Designing a nanobody against a nuclear transport factor 2 family protein

Our target is a nuclear transport factor 2 family protein from Alphaproteobacteria, possibly just one domain of it. The site lies mainly on its strands, a polar surface with several acidic side chains. Our binder is a 117-residue nanobody, numbered sequentially rather than by an antibody scheme.

Here is the target: MIIEEIRAAIAAKSSALVRRSADDLAALIHPDFLLVTAGGKALTKADYIDVAVRGKFVYHDQQVRELEVRLFGTTAVANMLQDDQYTIEGREVAETFYGLSIFTYVDGRWLWAASQTMLPKSP

And here is the starting binder: QVQLVESGGGLVQAGGSLRLSCAASGITVSENSMAWYRQDPGKQRALVARIFRSGVLRYDDSVKGRFTISRDNAKNTVHLQMNSLKPEDTAVYYCNARVLREKKNYWGQGTQVTVSS

Here is the predicted structure of the unmutated complex.
Amino acid sequence: MIIEEIRAAIAAKSSALVRRSADDLAALIHPDFLLVTAGGKALTKADYIDVAVRGKFVYHDQQVRELEVRLFGTTAVANMLQDDQYTIEGREVAETFYGLSIFTYVDGRWLWAASQTMLPKSP
Amino acid sequence: QVQLVESGGGLVQAGGSLRLSCAASGITVSENSMAWYRQDPGKQRALVARIFRSGVLRYDDSVKGRFTISRDNAKNTVHLQMNSLKPEDTAVYYCNARVLREKKNYWGQGTQVTVSS
Repeated sequence: MIIEEIRAAIAAKSSALVRRSADDLAALIHPDFLLVTAGGKALTKADYIDVAVRGKFVYHDQQVRELEVRLFGTTAVANMLQDDQYTIEGREVAETFYGLSIFTYVDGRWLWAASQTMLPKSP
Repeated sequence: QVQLVESGGGLVQAGGSLRLSCAASGITVSENSMAWYRQDPGKQRALVARIFRSGVLRYDDSVKGRFTISRDNAKNTVHLQMNSLKPEDTAVYYCNARVLREKKNYWGQGTQVTVSS
């Protein structure tokens, strides 16, 4: 099932993020990757990996729920809720985001190609 | 109904050890962020140790190297092994479960740890 392949790709990316593994992240991310931050900044693959590995946000867990996937040829568009737990400057933070992520199928695997996350509305 | 029940507290001499246990029901400890907090009189609860769903461990600096948080998924329990205890470790210790999908924290009723010199 495509949704389970995308779920596995997200899980691998989240594991690499928690382990702060530049090599594993690089293997999972498309060369032309674009992430748009909540503040409207665009990060390339190299920018993202640098922030993920050497930045001040230290991730302890990241998991997705309510994953939905739509297939457009070799492109998958995924939306989800994303539960992040991290430390920044000694302070623990737990936050849930809405996420939109784009994956492309290259050489037998799904690569993370683009993403944006935003804060969900409070209940 | 989520319930967290702590046990294993008591009186111990400085330098001694205690093992706290938290029996959970209504949630699965391996699927949630589990922690031990402490509370001193008149103060807010403070994090002592956390085990994340991912298996990542985090400790307050004052307990690093002396305390170990762990979980037993088969028994649905969380433990805090407290070694090299000091009088300043005296407090009520609470088990905590952080459930992000509910935006809730669940707490046990606490167990007293008293370390005498």

Every structure and binding outcome here comes from a prediction model, with nothing measured. Each step makes one mutation in the running best, the strongest design so far.

Step 1. We begin in the binder's CDR3 with L100->E, which, per the model, probably lowers affinity sharply. The leucine rests against the target's D83, Q85 and A94, whereas the glutamate variant finds no reliable pose. A negative charge beside D83 is a plausible cause. We keep the starting design.

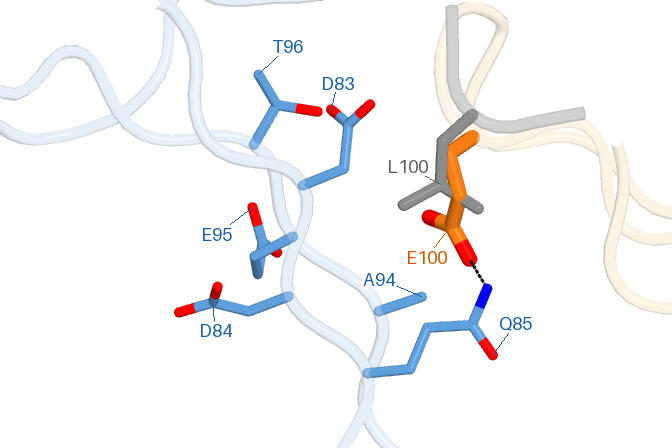
L100->E near target D83, Q85 and A94, with the old side chain gray, the new one orange and target residues blue. Only one of the repeated predictions is pictured each time, with dashes for its possible hydrogen bonds; the text counts only contacts that most of the models share.

Step 2. Next to the running best, the S54->T variant, altered in CDR2, is predicted to bind better. Both side chains hydrogen-bond to the backbone of the target's H60 and lie against its D61, so the contacts don't explain the gain. Perhaps threonine's methyl group steadies the hydroxyl. T54 is carried forward.

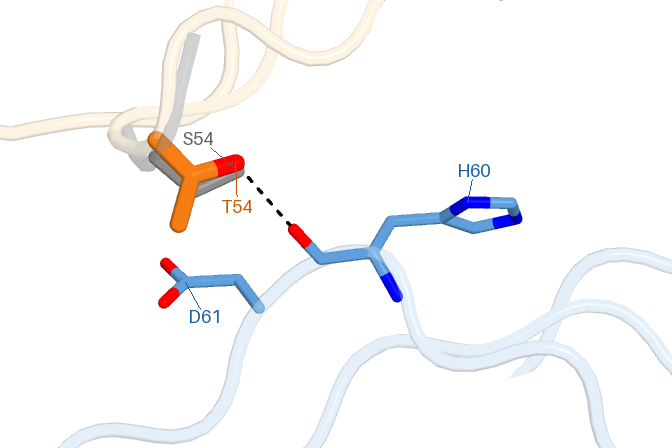
S54->T beside target H60 and D61.

Step 3. In this binder, S33->A in CDR1 boosts predicted binding. Serine hydrogen-bonds to the target's Q85, which alanine only grazes. A hydrogen bond must repay the cost of stripping water from its partners, and this one may not. A33 joins T54 in the running best.

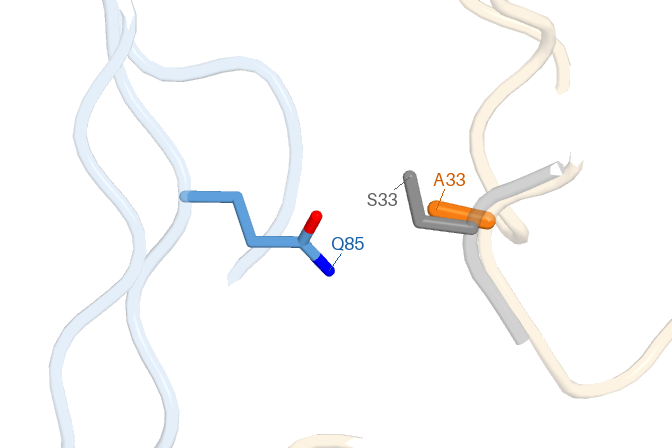
S33->A beside target Q85.

Step 4. For T54->N in CDR2, the computation gives much weaker binding. Asparagine keeps the bond to the target's H60 backbone, still touches its D61 and even adds a hydrogen bond there. Meanwhile, packing against D61 is lost by the binder's R53 and gained by its F52. The larger amide may unsettle the loop, though the contacts hardly account for such a drop. T54 stays.

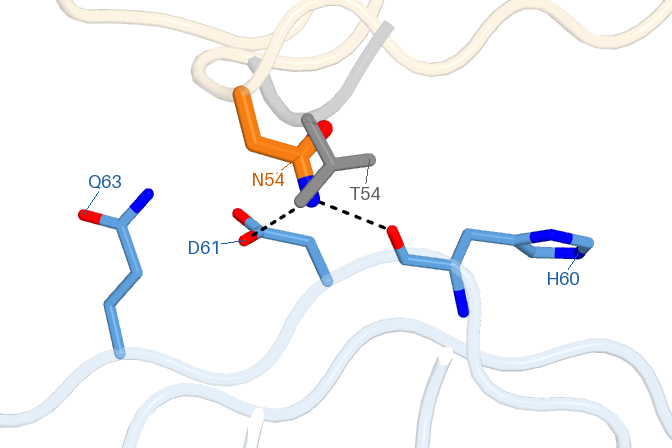
T54->N with target H60, D61 and Q63.

Step 5. With R53->S, also in CDR2, modelled engagement of the target wanes. Arginine lies across the target's D61 and Q63, forming a salt bridge with the first and a hydrogen bond with the second. Serine manages only a hydrogen bond to D61, so reach and charge both seem useful. We keep R53.

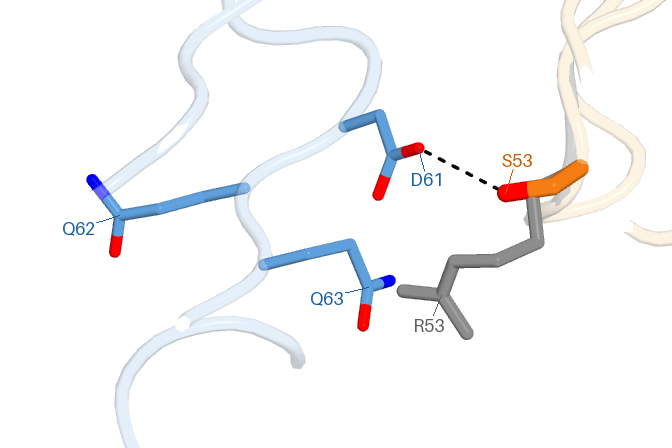
R53->S with target D61, Q62 and Q63.

Step 6. The predicted affinity conferred by R50->K in CDR2 trails that of the running best. Like arginine, lysine packs against the target's E92 and forms a salt bridge with it. But the binder's R98 loses its contacts with the target's Q85, E92 and A94. Charge alone seems insufficient, and arginine's broad, flat tip may help organize its neighbors. R50 stays.

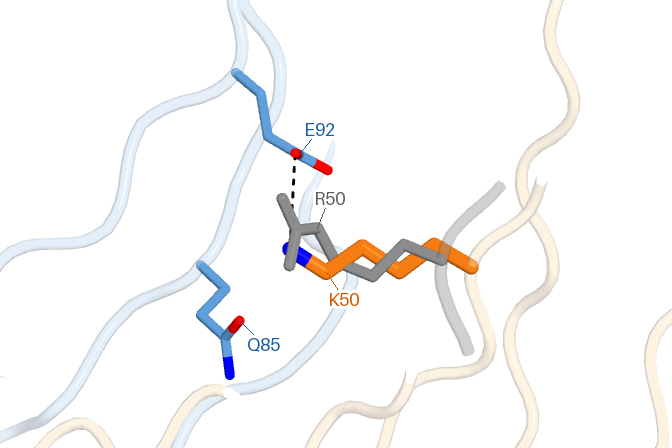
R50->K with target Q85 and E92.

Step 7. At the same position, the model suggests that R50->N lowers affinity a great deal. The short, neutral asparagine replaces arginine's packing and salt bridge with a hydrogen bond to the target's E92, and the binder's R98 loses its bridge there too. That probably leaves the acid poorly compensated. We retain arginine.

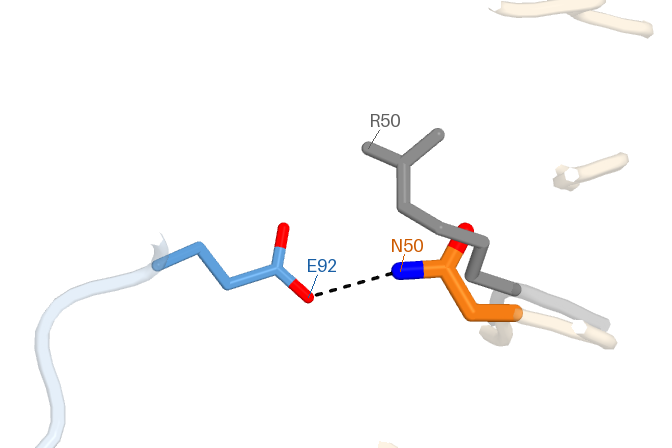
R50->N beside target E92.

Step 8. Compared with the running best, the A33->L variant in CDR1 is expected to bind far worse. Alanine just brushes the target's Q85, and with leucine the model cannot place the binder confidently. Since serine and alanine both fit, the likely problem is lack of room. A33 remains.

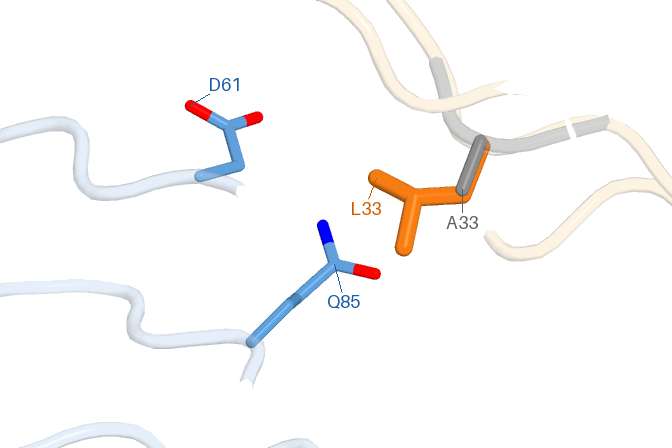
A33->L laid onto the earlier design's pose, with target D61 and Q85.

Step 9. Back in CDR2, R50->A greatly reduces predicted binding. Where arginine pairs with the target's E92, alanine makes no lasting contact with the target, and the binder's R98 again loses its salt bridge. Alanine presumably lacks both the length and the charge to serve here. We stay with R50.

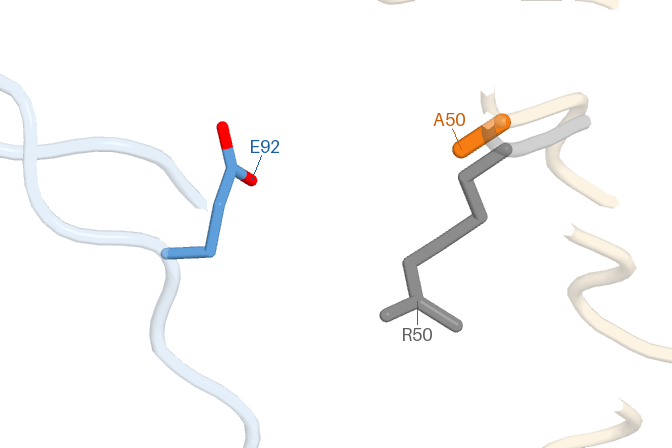
R50->A beside target E92.

Step 10. Computed binding for F52->L in CDR2 is much weaker. The phenylalanine ring sits against the target's H60 and Q85, while the leucine variant has no dependable pose. Both residues are hydrophobic, so a flat aromatic face is probably what matters. F52 is kept.

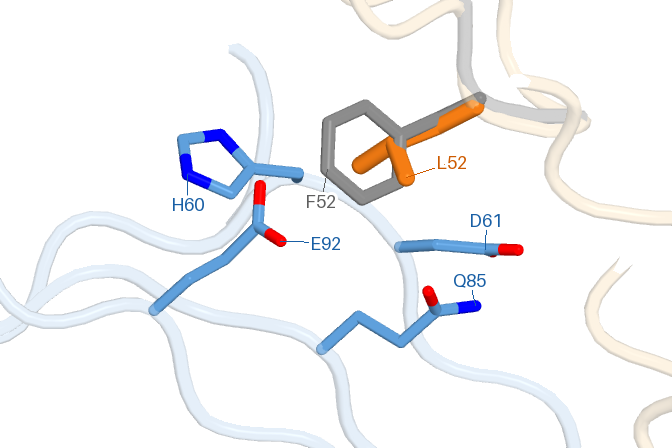
F52->L laid onto the earlier design's pose, with target H60, D61, Q85 and E92.

Step 11. With T54->E in CDR2, predicted engagement falls steeply. Threonine bonds to the target's H60 backbone and touches its D61, but the glutamate variant yields no convincing complex. Repulsion from D61 may contribute, although neutral asparagine also fares badly, which points to a need for a small hydroxyl side chain. T54 stays.

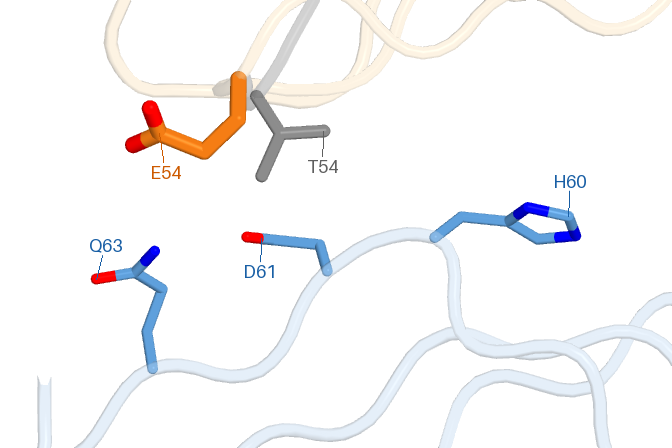
T54->E with target H60, D61 and Q63.

Step 12. The modelled affinity with R98->F in CDR3 roughly equals that of the running best. Phenylalanine gives up the hydrogen bond to the target's Q85 and the salt bridge to its E92, and packs against Q85 and A94. The binder's L100 now reaches target D84, and its K103 reaches target A94 and E95, while its R53 loses the bond to target Q63. New packing seems to offset the lost polar contacts. With no clear gain, R98 stays.

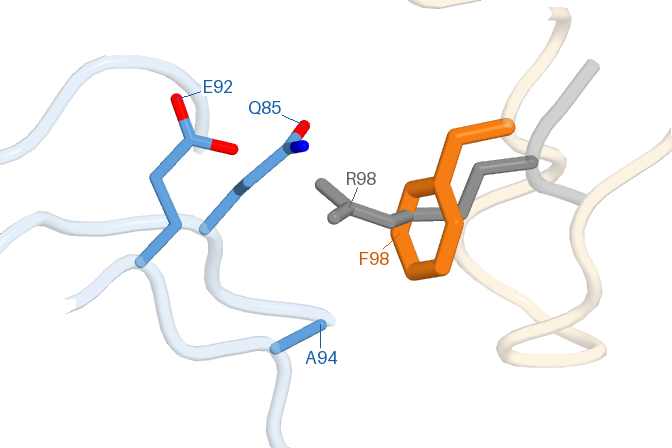
R98->F with target Q85, E92 and A94.

Step 13. According to the model, R50->H in CDR2 probably lowers affinity. Histidine offers the target's E92 a hydrogen bond in place of arginine's packing and salt bridge, and the binder's R98 loses its bridge as well. The binder's R58 gains packing and a hydrogen bond with target T87, which may be why the loss is milder than with asparagine. We keep R50.

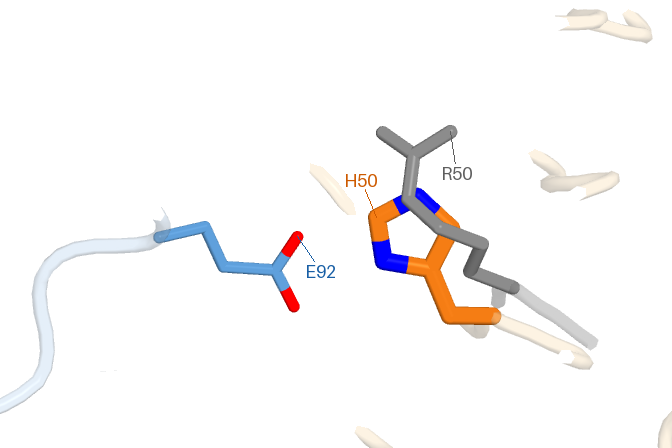
R50->H beside target E92.

Step 14. Set against the running best, the L100->M variant in CDR3 is predicted to bind better. In the running best, leucine touches the target's D83 and A94, and methionine extends that to Q85 and E95. Its flexible chain plausibly follows the strand surface more closely, without bringing a charge to these acids as glutamate would. M100 is carried forward with A33 and T54.

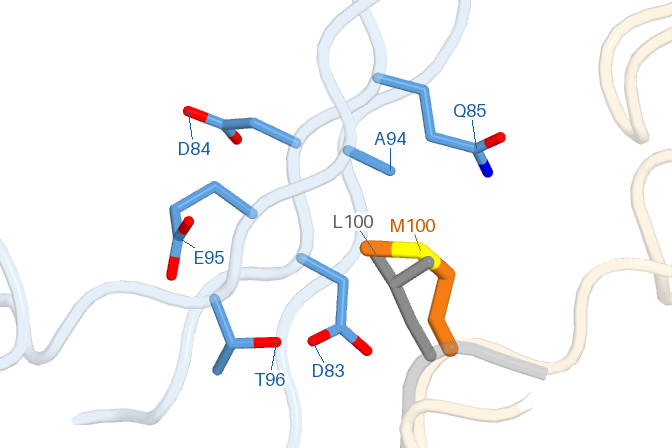
L100->M with target D83, Q85, A94 and E95.

Step 15. In this design, R98->E in CDR3 reduces computed binding. Glutamate still hydrogen-bonds to the target's Q85 but loses the bridge to its E92 and the packing on its A94. The binder's R101 also comes close to the like-charged target R65. Since phenylalanine is tolerated, the cost likely comes from lost packing or a negative charge near E92, more than from the missing bridge. R98 remains.

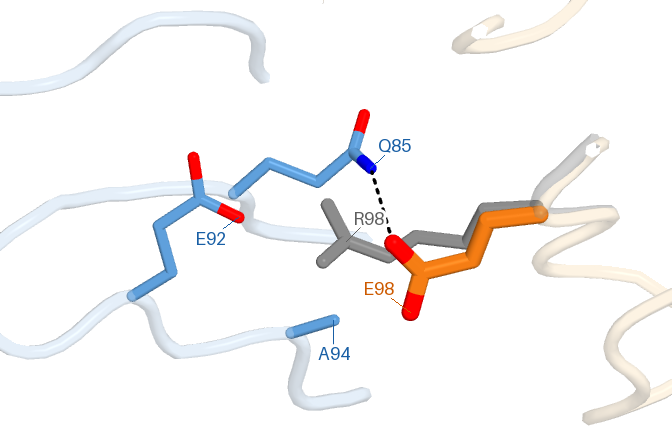
R98->E with target Q85, E92 and A94.

Step 16. For R101->E in CDR3, the calculation shows essentially unaltered binding. Either side chain leans on the target's R65. You might expect opposite charges to help, but no salt bridge appears, perhaps because the charged tips stay in water. We keep R101.

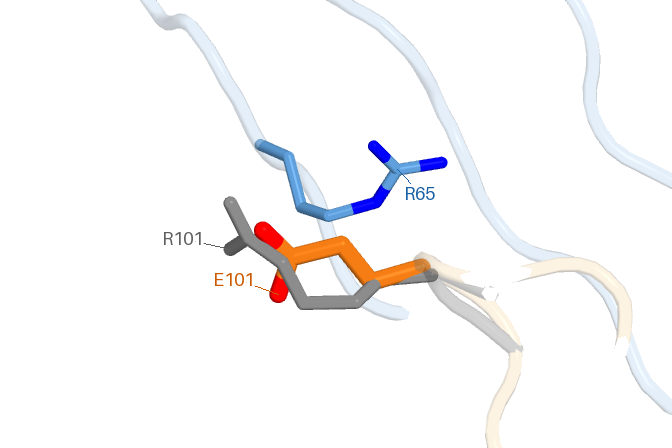
R101->E beside target R65.

Step 17. With F52->Y in CDR2, predicted engagement persists about unchanged. Tyrosine preserves the ring's contacts with the target's H60 and Q85 and adds a hydrogen bond to its E92. The extra bond brings no evident benefit, consistent with the ring doing the work. F52 stays.

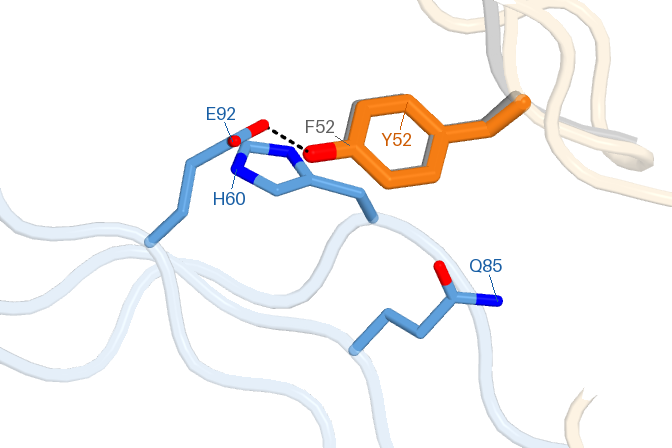
F52->Y with target H60, Q85 and E92.

The best design overall comes from step 14 and carries S33->A, S54->T and L100->M. It is predicted to bind far better than the start, with a confidently modelled interface.

Here is its sequence: QVQLVESGGGLVQAGGSLRLSCAASGITVSENAMAWYRQDPGKQRALVARIFRTGVLRYDDSVKGRFTISRDNAKNTVHLQMNSLKPEDTAVYYCNARVMREKKNYWGQGTQVTVSS

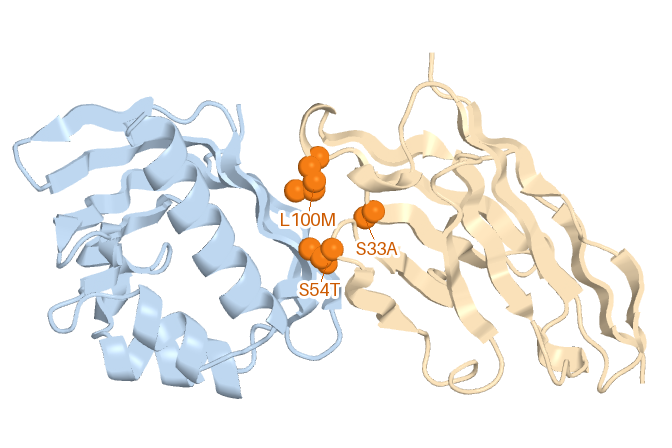
The final complex, with the target pale blue, the binder pale orange and side chains that differ from the start as orange spheres.

So what does this target want? The predictions favor arginines facing its acids: binder R50 against target E92, and binder R53 against target D61 and Q63. Binder R58 also pairs with E92, though it goes untested. They favor an aromatic ring at binder position 52, against target H60 and Q85, and a small hydroxyl side chain at 54, preferably threonine, for the H60 backbone. Binder position 33 does best with alanine, and 100 with a flexible, uncharged methionine spread over target D83, Q85, A94 and E95. There is more freedom at binder position 98, which accepts arginine or phenylalanine, and at 101, which accepts either charge.

The predictions argue against glutamate at binder positions 54, 98 and 100, extra bulk at 33 or 54, losing the ring at 52, and replacing R50 or R53, even with lysine in the case of R50. Throughout, fit and well-placed charge appear to count for more than an added hydrogen bond.